# Tuning a nanobody against the carboxysome protein CsoS4A

The target is the carboxysome shell vertex protein CsoS4A from Halothiobacillus neapolitanus.

Target sequence: MKIMQVEKTLVSTNRIADMGHKPLLVVWEKPGAPRQVAVDAIGCIPGDWVLCVGSSAAREAAGSKSYPSDLTIIGIIDQWNGE

Starting nanobody, numbered sequentially along the chain: QLQLVESGGGLVQAGGSLRLSCTASGSTDFDGWFRQGPGKEREFVASIMVSSGSTYYADSVKGRFTISRDNAKNTLYLQMNSLKSEDTAVYYCAAAVALSPFYFSLHWGKGTRVTVSS

The predicted pose of the binder on its target:
Amino acid sequence: MKIMQVEKTLVSTNRIADMGHKPLLVVWEKPGAPRQVAVDAIGCIPGDWVLCVGSSAAREAAGSKSYPSDLTIIGIIDQWNGE
Amino acid sequence: QLQLVESGGGLVQAGGSLRLSCTASGSTDFDGWFRQGPGKEREFVASIMVSSGSTYYADSVKGRFTISRDNAKNTLYLQMNSLKSEDTAVYYCAAAVALSPFYFSLHWGKGTRVTVSS
């Protein structure tokens, strides 16, 4: 797993929302770190801290090997140290 | 409250090996190791999905470090081989616990210090 923060939507088109394609989000380990692209399997918003996994599961969730990243968001971190 | 206790840190010569342990007081879903070097920010090292045993590594440690888990003891391990001075850091155990299908609680240990000398 990687712990990352959602910065923004990578591609914002009506076809993504309308056609059921999973959104691509720009994520980073912290603001200013190198950006990566992740498939949003759950419905994240900018500022969320998220758990990401890598694998062919990221490309399978996106439905294409042409996606620029092998990361998939699987959950939102809601509590830190049990808080 | 979930408790995470790291051990196994110490002073080691470059090229040497060290094994870190982290014992959790309860069940976890995803475990990982992070580290923070002097004057640097915390960075990801390795992780394991508890249910499948699937592992993931930072590029800087691939081939040198191995993450593993003893599920019966709720204990996470990091075997560190071919250590370099760049591996000098405080190593933190981290665990994610599912609160629901899409929401997690993230927990950190207090860290164990690893110093690699030439």

All structures and binding outcomes below come from a prediction model, and none is measured.

## Trial 1

The starting nanobody has no reliably modelled position on the target, so its contacts are unknown. What does F30I/S54I/F102H do for it?

Prediction: Binding is expected to stay about the same. The variant cannot be placed with confidence either, and the start remains the best design so far.

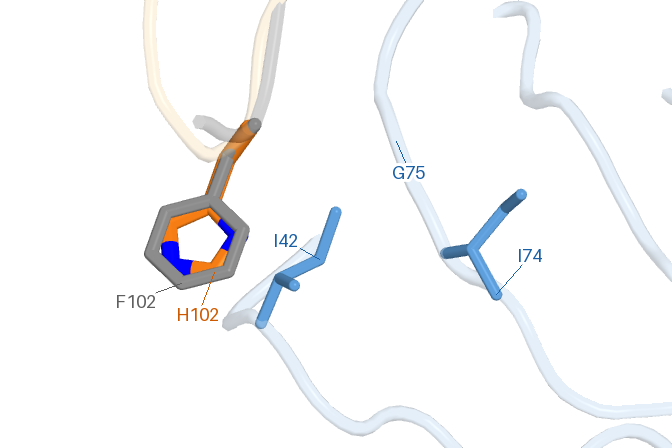
F102H near target I42, I74 and G75, with the old side chain gray, the new one orange and target residues blue. In every panel, a dashed line is a polar contact in that particular model; the text follows the consensus of the predictions, so the two can differ.

## Trial 2

Still with no contacts to go on, how does the start respond to D31M/L99I/F102H?

Prediction: This variant is predicted to bind worse and is set aside. Its placement is too uncertain for contacts to explain why.

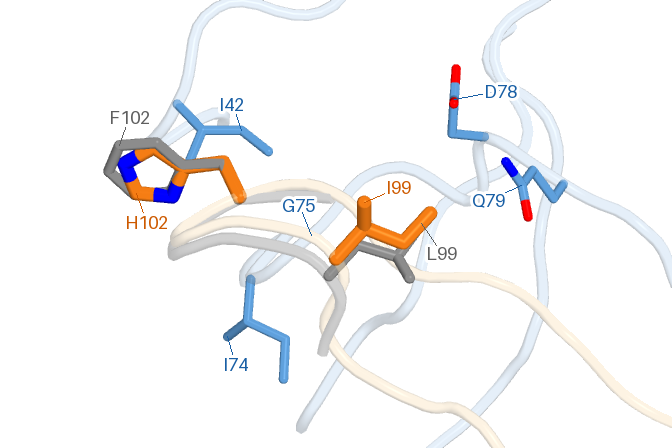
F102H and L99I with target I42, I74, G75, D78 and Q79.

## Trial 3

What about S100R/F102H, two replacements in the nanobody's third binding loop, CDR3, where the old residues have no known partners?

Prediction: The pair is predicted to bind more tightly, giving a new best design so far. Binder H102 rests against target I42 and makes a backbone hydrogen bond with target I76, while binder R100 has no consistent partner. F102H brings no gain in the earlier combinations, so the arginine may matter, although its contacts do not show how.

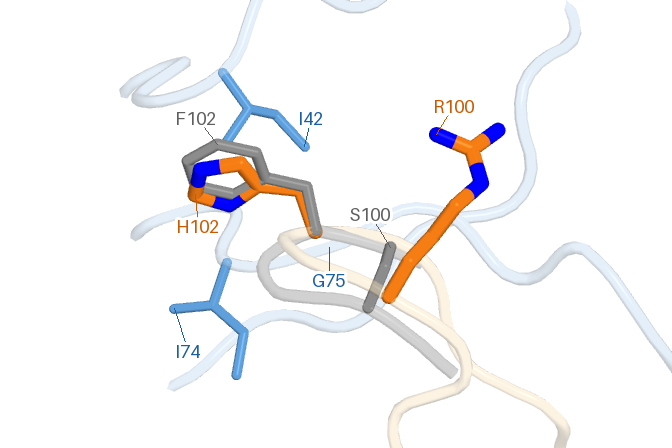
F102H and S100R with target I42, I74 and G75.

## Trial 4

Binder H102 meets target I42 and I76. Binder F104 lies against target L51 and G75, with backbone bonds to I76, D78 and Q79, and binder S105 touches target Q79. What follows from H102M/F104W/S105N?

Prediction: The design is predicted to bind far more weakly, and it loses its defined position. Tryptophan may be too large for the phenylalanine site, but any of the three replacements could be responsible.

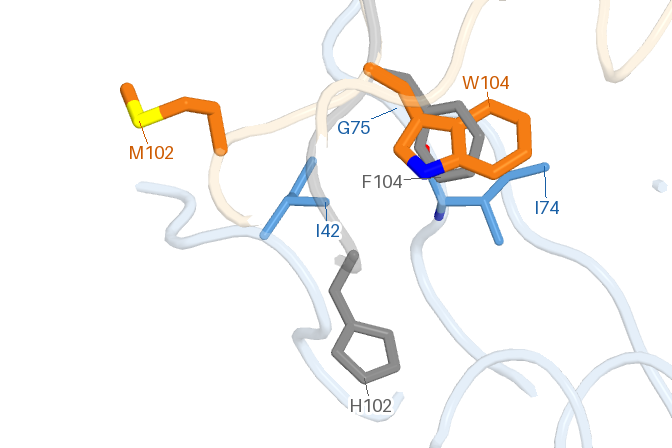
F104W and H102M near target I42, I74 and G75, with the old binder overlaid on the new pose.

## Trial 5

Binder S47 touches target M1 and hydrogen bonds to its backbone, binder Y56 covers target V53 and G54, and binder L99 and S105 both meet target Q79. How does S47W/Y56T/L99N/S105L fare?

Prediction: Far worse binding is predicted, with no dependable placement. Plausibly, tryptophan crowds target M1 and threonine cannot cover the surface that tyrosine does, though neither effect is isolated.

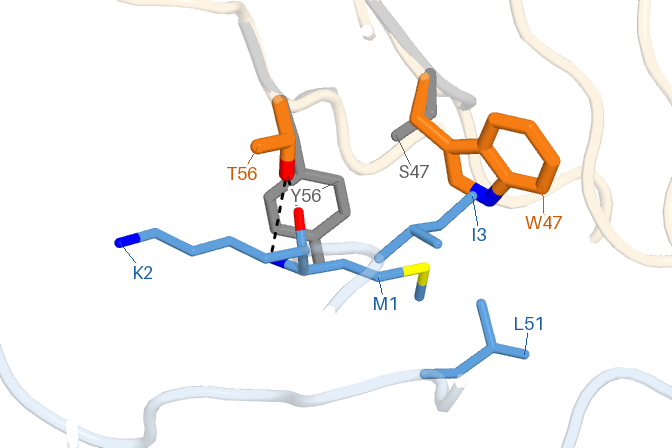
Y56T and S47W near target M1, K2, I3 and L51, with the old binder overlaid on the new pose.

## Trial 6

Binder A96 and F104 both sit against target L51. Binder D31 only grazes target M1, and binder S52 has no regular contact. What is the effect of D31M/S52T/A96G/F104Y?

Prediction: This combination is predicted to bind much more weakly, and its position becomes uncertain. Glycine removes a methyl group and tyrosine adds a polar hydroxyl, either of which might spoil the hydrophobic fit around target L51.

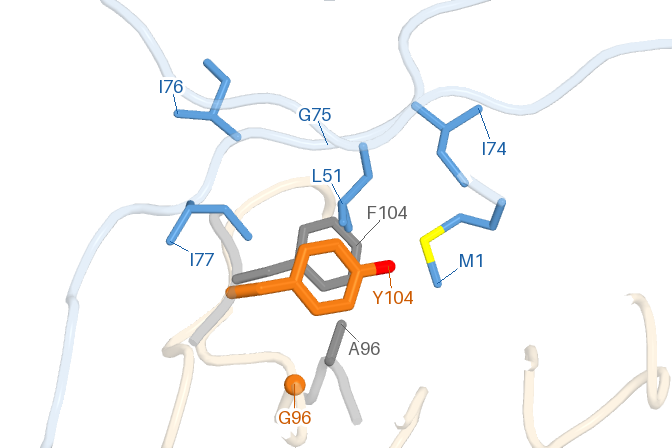
F104Y and A96G with target M1, L51 and I74 through I77.

## Trial 7

Binder A95 makes no lasting contact, while binder H102 meets target I42 and I76, and binder H107 leans on target N81. What does A95M/H102N/H107N change?

Prediction: The variant is predicted to bind better, and all three replacements carry forward. Binder M95 finds no steady partner, and N102 keeps the histidine's contacts. Binder N107 adds a hydrogen bond to target N81, a plausible source of the gain, since asparagine's amide can both donate and accept such bonds.

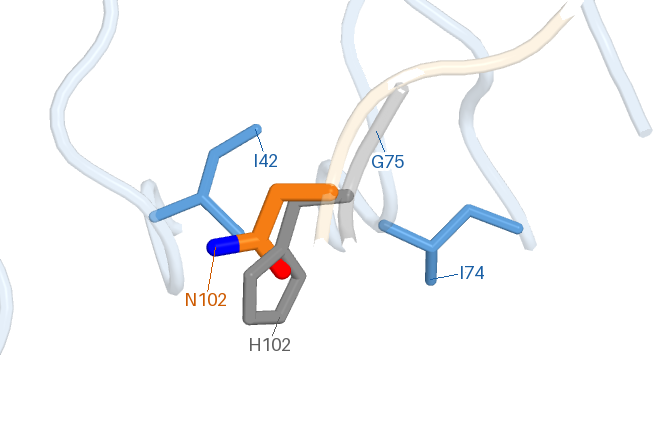
H102N beside target I42, I74 and G75.

## Trial 8

Binder N107 now touches target N81 and hydrogen bonds to it. What happens with the reversal N107H alone?

Prediction: Predicted binding is far weaker. Histidine still touches target N81, but the hydrogen bond disappears, as does a salt bridge from binder R42 to target E83. These polar links seem to outweigh new packing by binder L99 and W108 on target D78 and W80, respectively.

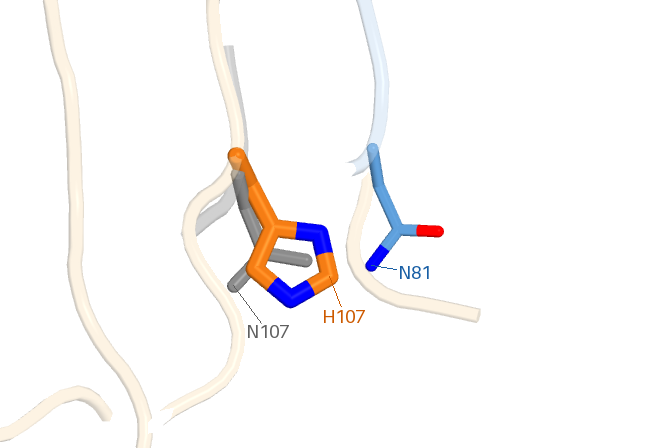
N107H beside target N81.

## Trial 9

Binder F30 touches target I74, binder Y103 lies across target I76 and D78, and binder S54 has no stable contact. What if they change along with N107, the partner of target N81, in F30I/S54I/Y103H/N107H?

Prediction: The result is predicted to bind about equally well, so the trial 7 design stays. Binder I30 reaches target M1 as well as I74, and binder H103 gains a hydrogen bond to target D78. Binder positions 107 and 108 lose their hydrogen bonds to target N81. Since N107H alone is so costly, the other three replacements together appear to compensate.

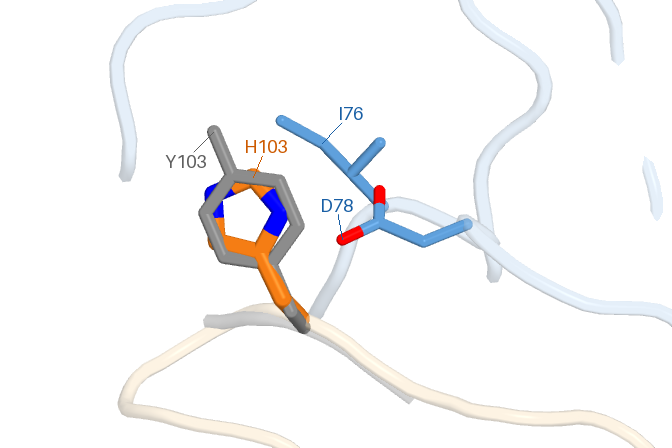
Y103H with target I76 and D78.

## Trial 10

In the best design so far, binder R100 forms a salt bridge with target D78, binder N102 meets target I42 and I76, and binder N107 bonds to target N81. Where does R100S/N102H/N107H lead?

Prediction: It is predicted to bind much worse, with no trustworthy arrangement of the complex. Serine cannot supply the charge for the salt bridge, which may add to the penalty already seen for N107H.

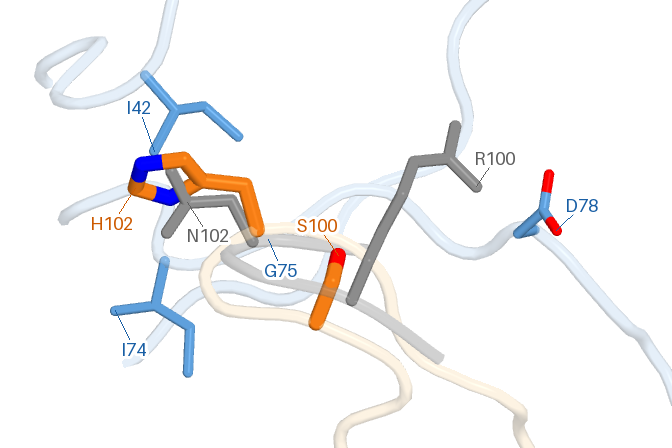
N102H and R100S with target I42, I74, G75 and D78.

## Trial 11

Binder F30 contacts target I74, binder N102 and Y103 together span target I42, I76 and D78, and binder S54 has no fixed partner. How does F30I/S54I/N102H/Y103H compare?

Prediction: Tighter binding is predicted, and this becomes the best design so far. Binder I30 adds contact with target M1, and binder H103 hydrogen bonds to target D78, though binder R100 loses its salt bridge there. Binder H102 keeps the same partners and I54 has none. The gains suggested by trial 9 probably show through because N107 is retained.

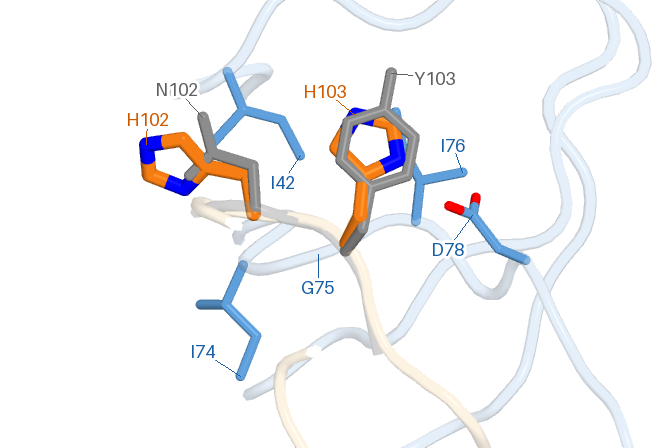
N102H and Y103H with target I42, I74, G75, I76 and D78.

## Trial 12

Binder M95 has no persistent contact with the target. Does M95A make a difference?

Prediction: With alanine, the nanobody is predicted to bind more tightly, and the replacement is kept. A95 has no steady contact either, but binder Y56 gains target K2, and binder A96 meets target M1 as binder F34 leaves it. The effect is presumably indirect, with the smaller side chain letting its neighbours settle differently.

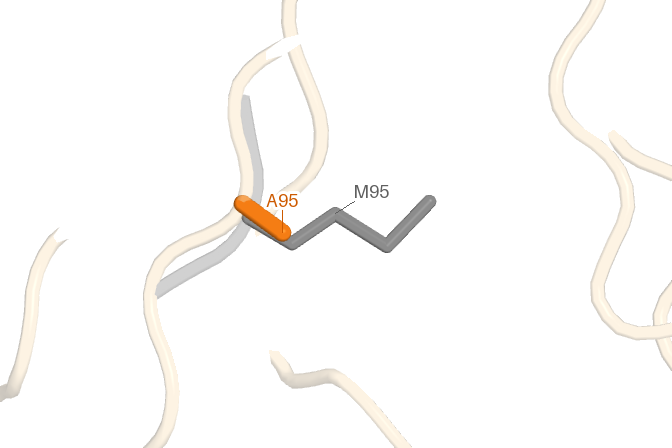
M95A, with no target residue close enough to be drawn.

## Trial 13

Binder L106 nestles among target I3, I77 and W80, and its backbone bonds to target Q79 and N81. How does this site respond to L106F?

Prediction: The variant is predicted to bind worse. Phenylalanine keeps those contacts and adds target M1 and L51, but the salt bridge from binder R42 to target E83 goes, along with contacts from binder Q1 and Y56. The larger ring may shift the nanobody enough to loosen the interface elsewhere.

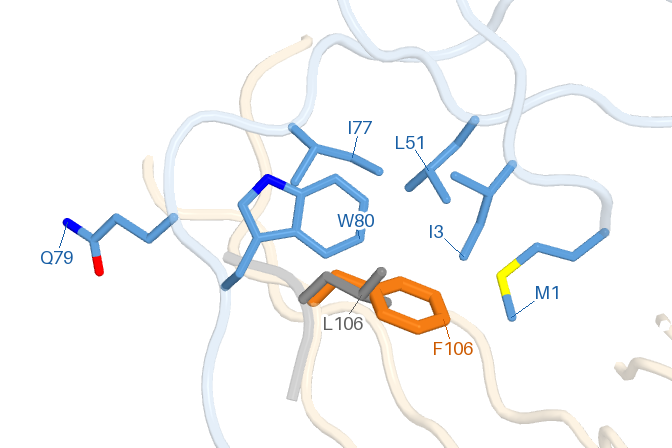
L106F among target M1, I3, L51, I77, Q79 and W80.

## Trial 14

Binder L99 rests on target Q79, while binder H103 touches target I76 and hydrogen bonds to D78. What comes of L99S/H103K?

Prediction: Much weaker binding is expected. Serine leaves target Q79 and only brushes D78. Lysine touches target D78 but loses both the hydrogen bond and the I76 contact, and forms no salt bridge despite its charge. Shape may count for more than charge here, though the two replacements are not tested separately.

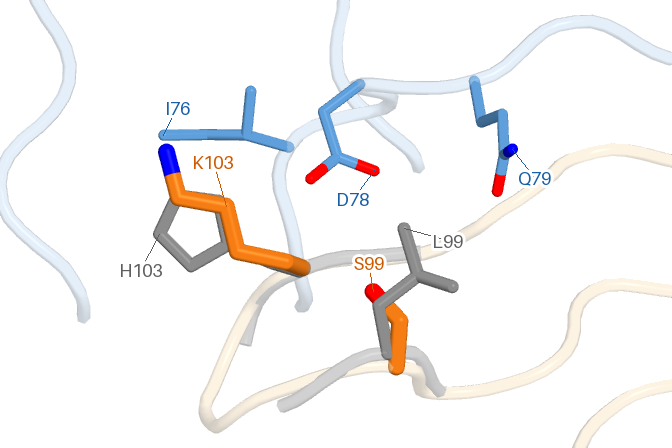
H103K and L99S with target I76, D78 and Q79.

## Trial 15

Binder S47 hydrogen bonds to the backbone of target M1, binder R100 again pairs with target D78, and binder H102 meets target I42 and I76. What does S47V/R100Y/H102Y do?

Prediction: This design is predicted to bind far worse. Valine touches target M1 without the hydrogen bond, binder Y100 trades the salt bridge for a hydrogen bond, and Y102 keeps the histidine's contacts. The two lost polar links are likely contributors, and binder I30 also loses its packing.

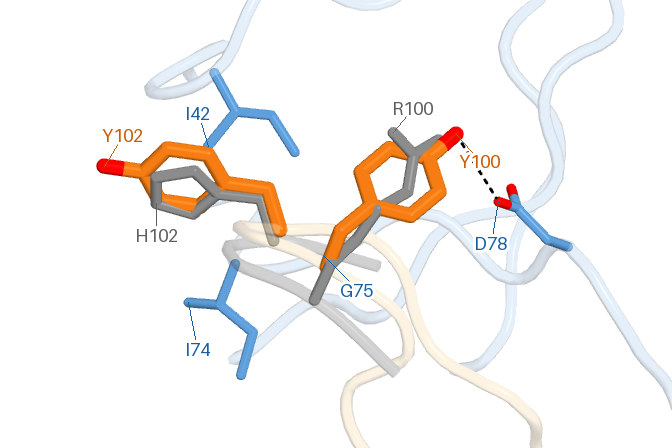
H102Y and R100Y with target I42, I74, G75 and D78.

## Trial 16

Binder I30 touches both M1 and I74 of the target. How does I30Y turn out?

Prediction: The tyrosine variant is predicted to bind more weakly. It keeps target I74 but loses M1, and binder F44 and Y56 both leave target K2. A branched aliphatic side chain seems to fit this hydrophobic spot better than a flat ring, consistent with the original F30 also missing target M1.

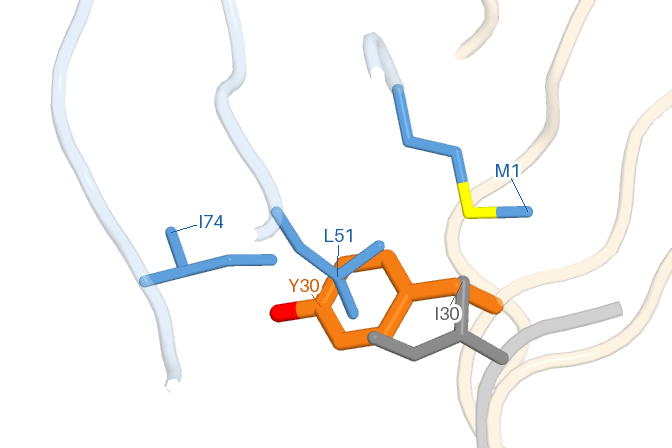
I30Y with target M1, L51 and I74.

## Trial 17

Binder H103 hydrogen bonds to target D78, and its neighbour F104 presses against target L51 and G75. What is the result of H103L/F104H?

Prediction: Modelled binding is far worse, and the nanobody can no longer be placed reliably. A likely reason is that leucine has no side-chain donor for the aspartate, while histidine brings polar atoms to a hydrophobic surface.

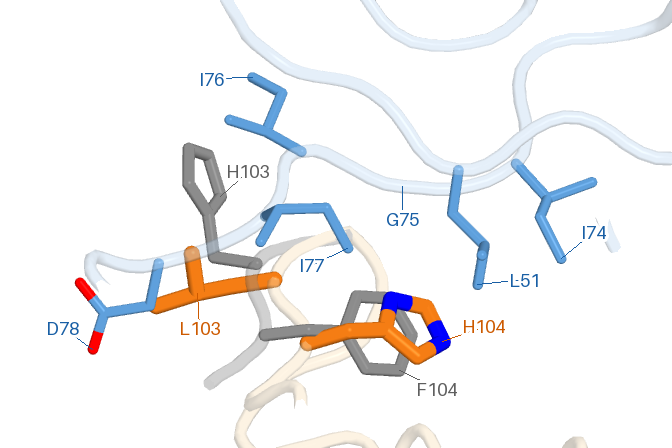
F104H and H103L with target L51 and I74 through D78.

## Trial 18

Binder S105 only skims target Q79 and N81, whereas binder H103 touches target I76 and bonds to D78. What about H103Y/S105N?

Prediction: The pair is predicted to bind much more weakly. Binder N105 packs against target Q79 and gains a hydrogen bond to N81, but binder Y103 makes none to target D78, and binder R42 loses its salt bridge with target E83. Those losses may outweigh the new bond.

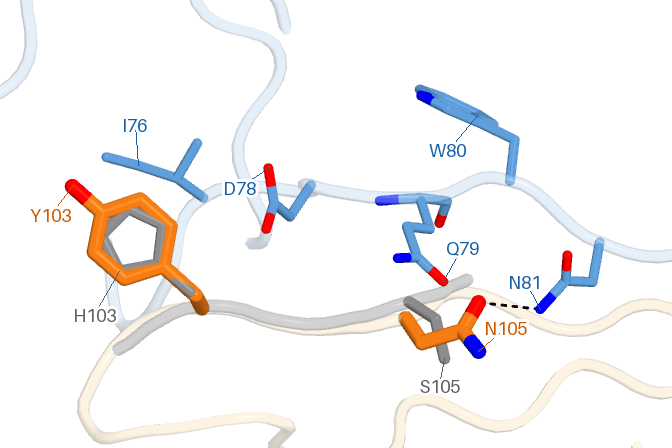
H103Y and S105N with target I76 and D78 through N81.

## Trial 19

Binder D31 has no consistent contact, binder L99 touches target Q79, and binder N107 bonds to target N81. How does D31M/L99I/N107H perform?

Prediction: Predicted binding is essentially unchanged, and the replacements are not kept. Binder H107 again lacks the hydrogen bond, and M31 finds no partner. Binder I99 adds contact with target D78, while binder D59 and K62 form polar links to target R59 and S56, respectively, which may offset the loss.

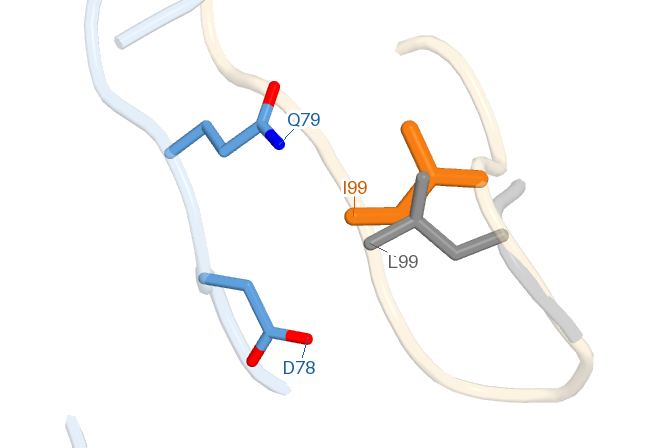
L99I with target D78 and Q79.

## What CsoS4A wants from a binder

The best design overall comes from trial 12 and carries F30I/S54I/S100R/F102H/Y103H/H107N. It is predicted to bind far better than the start, and its interface is modelled with moderate confidence.

Final sequence: QLQLVESGGGLVQAGGSLRLSCTASGSTDIDGWFRQGPGKEREFVASIMVSSGITYYADSVKGRFTISRDNAKNTLYLQMNSLKSEDTAVYYCAAAVALRPHHFSLNWGKGTRVTVSS

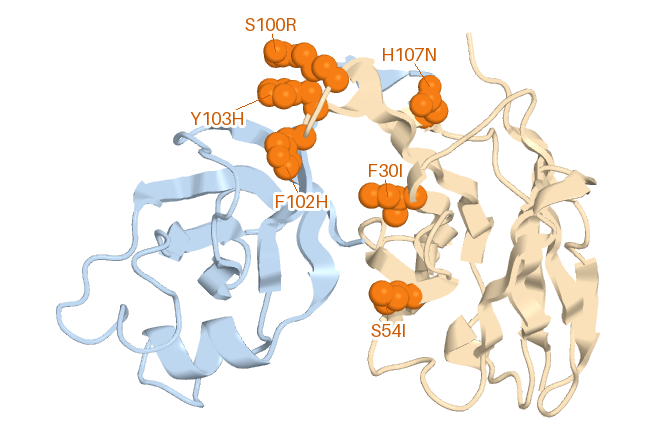
The final complex, with the target pale blue, the binder pale orange and side chains that differ from the start as orange spheres.

The predictions favor a CDR3 that runs along the target strand from I76 to N81, held by backbone hydrogen bonds from binder positions 102, 104, 106 and 108. Hydrophobic side chains support this pairing: binder F104 on target L51 and G75, binder L106 among target I3, I77 and W80, and binder I30 across target M1 and I74.

Around that core, they favor well-placed polar groups. Binder R100 and H103 offer target D78 a positive charge and a hydrogen bond, binder N107 bonds to target N81, and the small binder S47 bonds to the backbone of target M1. Binder E41 and R42 add salt bridges to target K30 and E83. At binder position 102, histidine and asparagine make the same contacts.

Single replacements argue against larger side chains at four binder positions: tyrosine at 30, methionine at 95, phenylalanine at 106 and histidine at 107, although other changes can offset the last. Every combination that replaces binder F104 or H103 is predicted to bind far worse, so both are best left in place, even though neither is tested alone.